# Mutating a nanobody against an anticodon-binding domain-containing protein

The target is an anticodon-binding domain-containing protein from Pseudomonadota.

Target sequence: MMLHRAVLGSLERFIGILIEQYAGAFPVWLTPVQAVVVTITEDANGAAQSVVEKLRQQGLRAELDARNETLSYKVREHSLQKIPYVLVVGRKEAADGTVTVRKLGTDAQQTVPVDEFVERLVDEGRLP

Starting nanobody, numbered sequentially: QVQLVETGGGLVQAGGSLRLSCAASGNISSFLLVGWYRQAPGKQRELVAAILGTNLLDYADSVQGRFTISRDNAKNAVYLQMNSLTPEDTAVYFCNALGKFYSPYEPSYDYWGQGTQVTVSS

Modelled complex:
Amino acid sequence: MMLHRAVLGSLERFIGILIEQYAGAFPVWLTPVQAVVVTITEDANGAAQSVVEKLRQQGLRAELDARNETLSYKVREHSLQKIPYVLVVGRKEAADGTVTVRKLGTDAQQTVPVDEFVERLVDEGRLP
Amino acid sequence: QVQLVETGGGLVQAGGSLRLSCAASGNISSFLLVGWYRQAPGKQRELVAAILGTNLLDYADSVQGRFTISRDNAKNAVYLQMNSLTPEDTAVYFCNALGKFYSPYEPSYDYWGQGTQVTVSS
């Protein structure tokens, strides 16, 4: 039993080495949070939560950022954490059933239907 | 490395205007975010205004309609026009520039100026 606990401690150290080797920028299938959904206004919170739930139902690690902060503050914070996807849901996106996608490592933002994006991210997360 | 230097702070009466300037030592036109934060005594630093990407302007609710952020890419400069100032706008104002990440393996390029004091008297 003690040997098994020592092995678990080594796994925690191994995870730390992996984080250091990738300089905090893991591939999507290794990241602790794969997508964060950020809201612009409170009336988009319901739509944003639905997006998070759809992603989680597919086994993806997603979080909601509905804090009363500006879009730029939220984008800055999650970009510094190098979260692969920051999904923006404002009033228009909520009404249209879309998300505006910012992917780590690209200059462009693209607005896409929610279900289309969920399918794309599920496919990306399955291919280690 | 990029250095940011703020100018334009000072003392102004309530209802007055001030224009802050942030001069960058290098090209910041392609940065993810450039903008202004402020910190009042005893408070946390808060975002005031930012340019996200090329032209998406974003303002704190408390300054919407009174402050205008702009930039001059040829001069590597970012500006904050502050109108209708109130004593609650009193703070140290900081310029910030956050670089884009084109690869998950790049280091974070998060640059801050040293700040300029803005004081609004009643």

All structures here are computed models, and all binding outcomes are predictions drawn from them rather than measurements.

## Mutant 1

Does Lys100→Arg make the binder less sticky toward the target?

No, it is predicted to be about equally sticky. Both positive side chains form a salt bridge with target Asp107. Arginine also rests against target Thr106 and Asp107 and hydrogen-bonds to the Thr106 backbone, while binder Leu47 loses contact with target Ser72. The starting design remains the baseline.

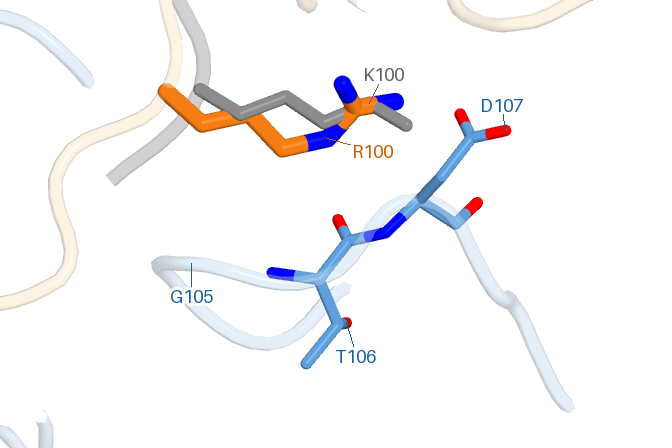
Lys100→Arg beside target Gly105, Thr106 and Asp107, with the old side chain gray, the new one orange and the target's residues blue. Dashes in these pictures mark polar contacts in a single prediction; the discussion ignores those that don't recur across predictions.

## Mutant 2

How does Leu52→Ile/Pro104→Asn/Asp110→Glu affect recognition of the target?

Predicted recognition suffers badly, so the baseline stays. Beforehand, Leu52 lies against target Leu71, Val75 and Arg102, Pro104 grazes target Lys82, and Asp110 pairs with target Arg76. The mutant cannot be placed reliably on the target, so its contacts cannot explain the loss.

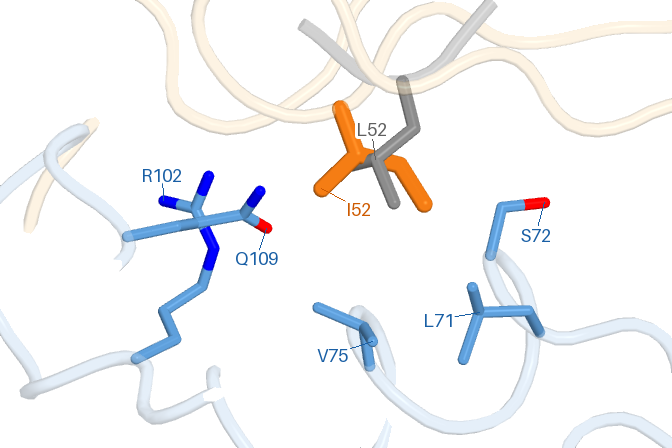
Leu52→Ile near target Leu71, Val75 and Arg102.

## Mutant 3

Compared with the baseline, does Leu33→Asp/Lys100→Tyr/Ser108→Asp improve binding?

Yes, predicted binding improves, and this becomes the baseline. Leu33 originally touches target Ser72 and Arg76, whereas Asp33 forms a salt bridge with target Arg102. Tyr100 trades lysine's bridge to target Asp107 for packing against target Ser79 and Leu104. Asp108 turns a glancing contact with target Lys82 into another salt bridge.

The binder also shifts, and its Leu52 backbone gains a hydrogen bond to target Gln109 while its Asn96 loses one to target Arg76. Matching the target's positive charges plausibly helps, though no single mutation can take the credit.

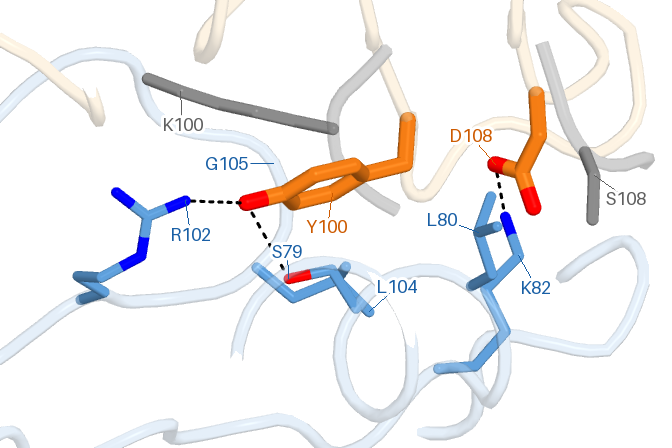
Lys100→Tyr/Ser108→Asp near target Ser79, Lys82 and Leu104.

## Mutant 4

Is binding lost with Leu32→Pro/Leu56→Phe/Asp58→Val/Tyr102→His?

Yes, predicted binding declines sharply, no dependable complex emerges, and the baseline stays. There, Leu32 touches target Arg102 and Asp107, Leu56 touches target Val88 and Gln109, and Tyr102 touches target Ala25 and Leu104. Asp58 hydrogen-bonds to target Leu71 and Ser72. Valine's side chain cannot make those bonds, which is one possible cause among several.

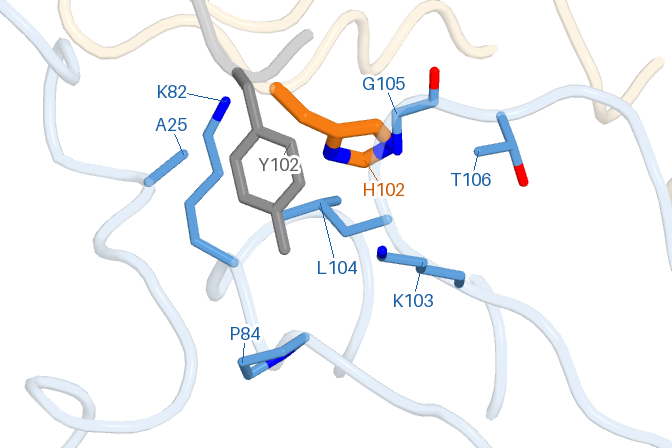
Tyr102→His near target Ala25, Lys82 and Leu104.

## Mutant 5

Does Asp33→Ile/Gly99→Ser/Asp108→Ser/Tyr109→Gln cost the binder affinity?

Yes, predicted affinity drops steeply, and the baseline is kept. Gly99 and Tyr109 have no stable target contacts, but the two aspartates pair with target Arg102 and Lys82. Removing both charges is a likely cause, although the mutant's placement is too uncertain to confirm it.

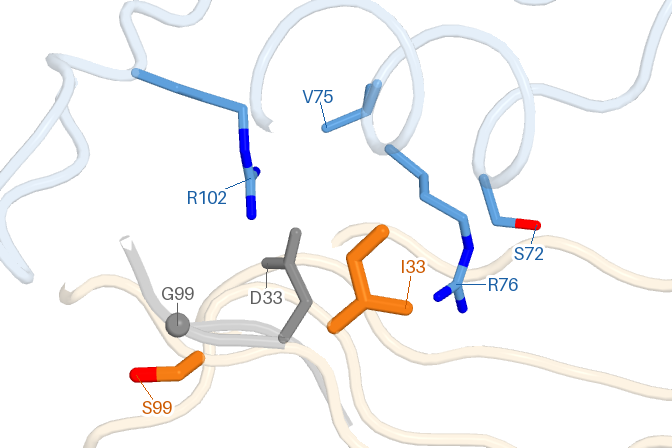
Asp33→Ile/Gly99→Ser near target Ser72, Arg76 and Arg102.

## Mutant 6

With Leu52→Phe/Phe101→Tyr/Tyr102→Ile, does the binder become less sticky?

Yes, it is predicted to be far less sticky, so the baseline stands. Phe52 keeps most of leucine's contacts but loses target Leu71. Position 101 loses its backbone hydrogen bond to target Lys82, and Ile102 only brushes target Gly105 instead of packing against Ala25 and Leu104. The binder's CDR3 loop seems less well seated, but the three effects cannot be separated.

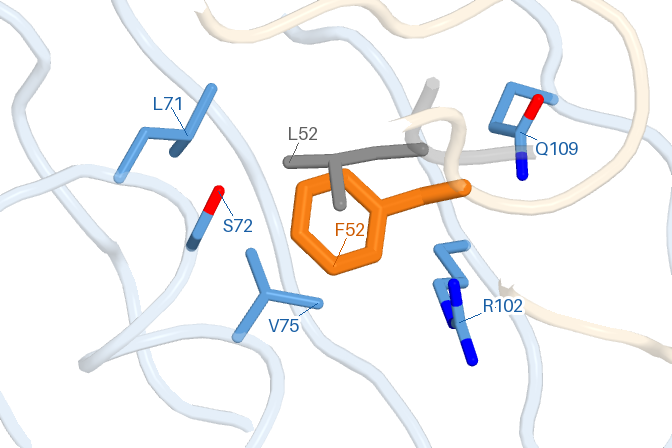
Leu52→Phe near target Leu71, Ser72 and Val75.

## Mutant 7

What does Asp110→Glu do to recognition?

Predicted recognition improves, making this the baseline. Both acids form a salt bridge with target Arg76, but glutamate is one carbon longer. That reach may let the loop settle better, since binder Tyr102 gains a hydrogen bond to the backbone of target Phe26. Mutant 2 carries this same mutation, so its decline probably reflects the accompanying mutations or the earlier baseline.

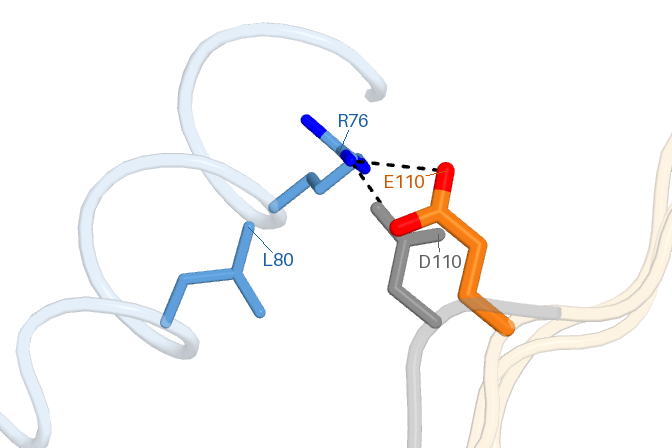
Asp110→Glu near target Arg76 and Leu80.

## Mutant 8

Does Tyr102→Gly bind better than the baseline?

No, predicted binding declines greatly, and tyrosine stays. Its ring lies against target Ala25, Phe26 and Leu104, whereas glycine merely skims target Lys82. The hydrogen bond to target Phe26 goes too. With no side chain, glycine presumably leaves this nonpolar patch uncovered.

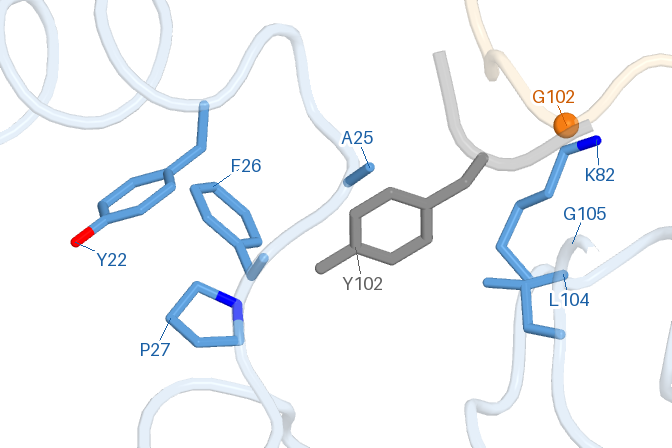
Tyr102→Gly near target Ala25, Phe26 and Leu104.

## Mutant 9

Is binding lost with Asp33→Leu/Leu52→Ser/Leu56→Val/Ser103→Leu?

Yes, predicted binding falls far below the baseline, which is retained. Leu33 cannot keep the salt bridge to target Arg102. Smaller residues replace Leu52, which covers target Leu71, Ser72 and Val75, and Leu56, which covers target Val88, Thr100 and Gln109. Ser103 hardly meets the target. Lost charge and packing may both matter, but there is no reliable model of this complex.

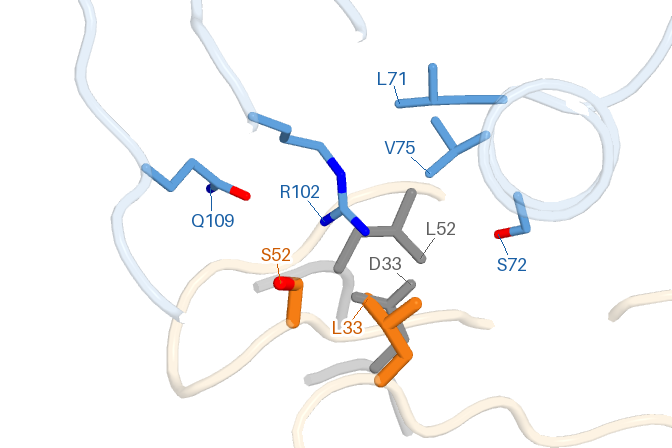
Leu52→Ser/Asp33→Leu near target Leu71, Val75 and Arg102.

## Mutant 10

Does the Asp33→Thr/Tyr100→Leu/Phe101→Leu mutant lose affinity?

Yes, much of the predicted affinity is lost, so the baseline holds. Threonine lacks the charge to pair with target Arg102, and Leu100 replaces a ring that now rests on target Arg76, Ser79 and Leu80. Phe101 bonds to target Lys82 through its backbone, making it a less obvious suspect. Without a trustworthy fit to the target, the cause stays open.

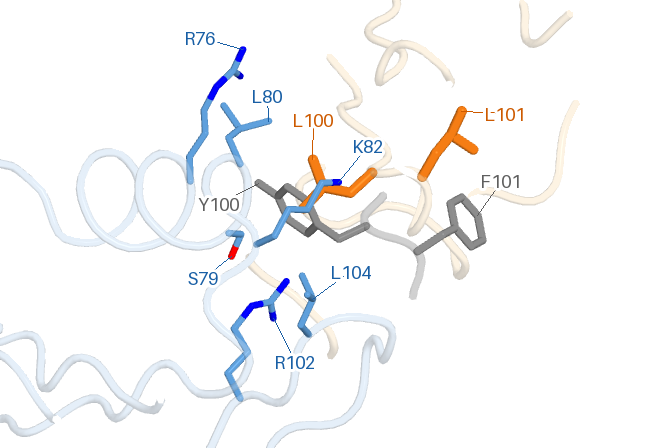
Tyr100→Leu/Phe101→Leu near target Ser79, Leu80 and Lys82.

## Mutant 11

Does Phe101→Gly leave the binder less sticky?

No, it is predicted to be about as sticky, and the baseline is unchanged. Glycine keeps the backbone hydrogen bond to target Lys82, suggesting that the ring is dispensable. Binder Tyr102 gives up target Phe26 and picks up Gly105 at no evident cost.

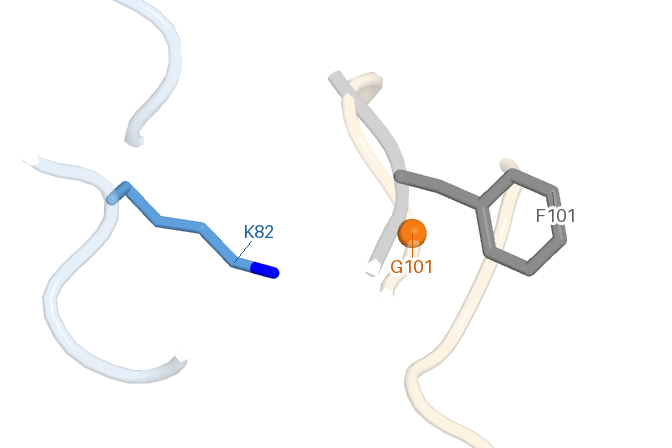
Phe101→Gly beside target Lys82.

## Mutant 12

How does recognition respond to Leu32→Val/Thr54→Ser/Phe101→Gly/Ser103→Gly?

Predicted recognition improves, and all four mutations enter the baseline. Where Thr54 only grazes target Asp107 and Gln109, Ser54 hydrogen-bonds to both. Val32 keeps contact with target Asp107 but leaves Arg102, Gly101 retains its backbone bond, and Gly103 makes no lasting contact. Binder Asn96 regains its bond to target Arg76. The bonds at Ser54 may explain the gain, but that mutation is not tested alone.

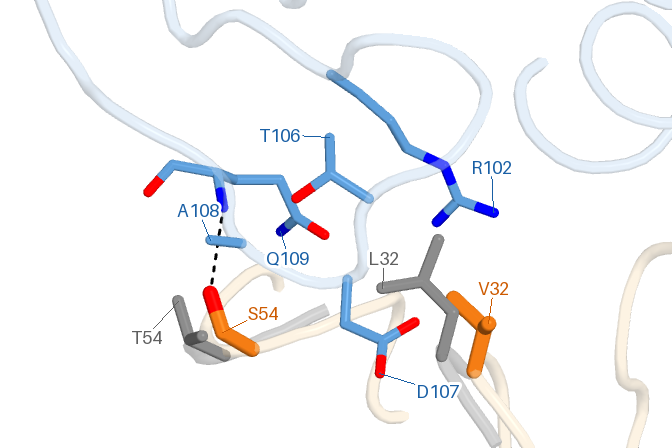
Thr54→Ser/Leu32→Val near target Arg102, Asp107 and Gln109.

## Mutant 13

Does Tyr102→Leu improve on the baseline's binding?

No, predicted binding is on a par, and tyrosine is kept. In this baseline Tyr102 sits against target Leu104 and Gly105, and leucine does the same. Suitable nonpolar bulk appears sufficient here, without an aromatic ring.

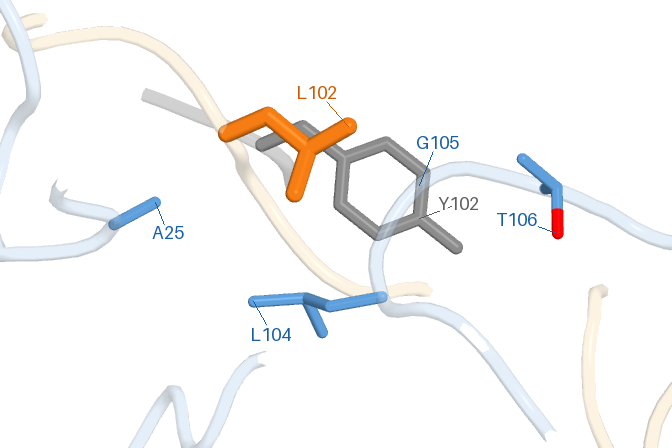
Tyr102→Leu near target Leu104 and Gly105.

## Mutant 14

Is any binding lost with Ser30→Arg?

No, predicted binding is essentially preserved, and the baseline keeps serine. Neither residue makes a stable target contact from this spot in CDR1, which probably explains why the added size and charge matter so little.

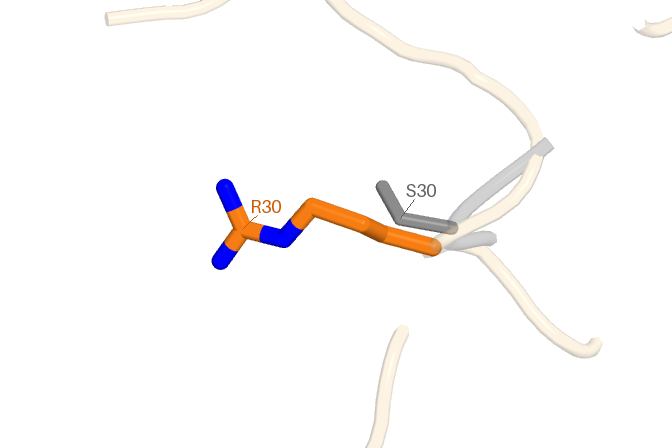
Ser30→Arg, with no target residue close enough to draw.

## Mutant 15

Does the Asp33→Glu mutant lose affinity?

No, it gains predicted affinity and becomes the baseline. The salt bridge to target Arg102 persists, while the backbone of binder Ser54 loses its hydrogen bonds to target Asp107 and Gln109. The longer acid may reach the arginine more comfortably, but the contacts alone do not explain the gain.

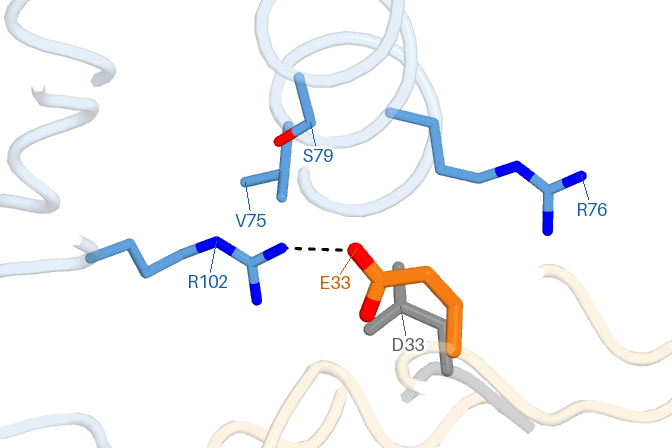
Asp33→Glu near target Val75, Arg76 and Arg102.

## Which design comes out best?

Mutant 15 does, with predicted binding far better than the starting design's. It carries Leu32→Val/Leu33→Glu/Thr54→Ser/Lys100→Tyr/Phe101→Gly/Ser103→Gly/Ser108→Asp/Asp110→Glu.

Final sequence: QVQLVETGGGLVQAGGSLRLSCAASGNISSFVEVGWYRQAPGKQRELVAAILGSNLLDYADSVQGRFTISRDNAKNAVYLQMNSLTPEDTAVYFCNALGYGYGPYEPDYEYWGQGTQVTVSS

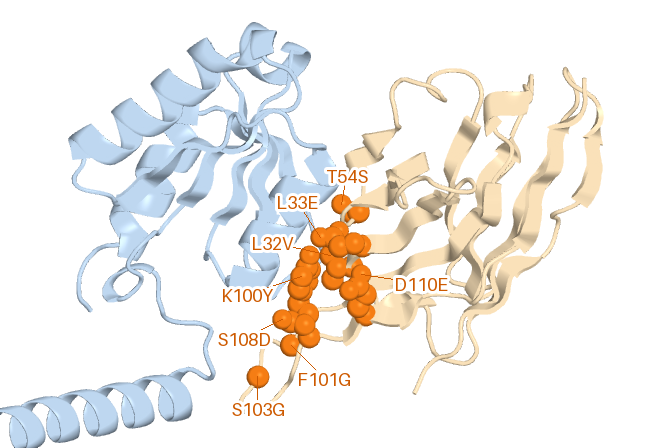
The final complex, with the target pale blue, the binder pale orange and the side chains that differ from the start as orange spheres.

## What does this target want from a binder?

The predictions favor acids at binder positions 33, 108 and 110, facing target Arg102, Lys82 and Arg76 respectively. Single mutations support glutamate over aspartate at 33 and 110.

They also favor a side chain at 102, such as tyrosine or leucine, that can cover target Leu104. The best model adds packing from Leu52 and Tyr100 on the target's helical residues and from Leu56 on its strands, plus hydrogen bonds from Ser54 and Asp58, though support for these choices comes from combined mutations. Position 101 appears to need only its backbone, and position 30 tolerates arginine.

The clearest change to avoid is glycine at 102. Combinations that remove the acid at 33 or 58, or replace Leu52 or Leu56, are also predicted to bind far worse.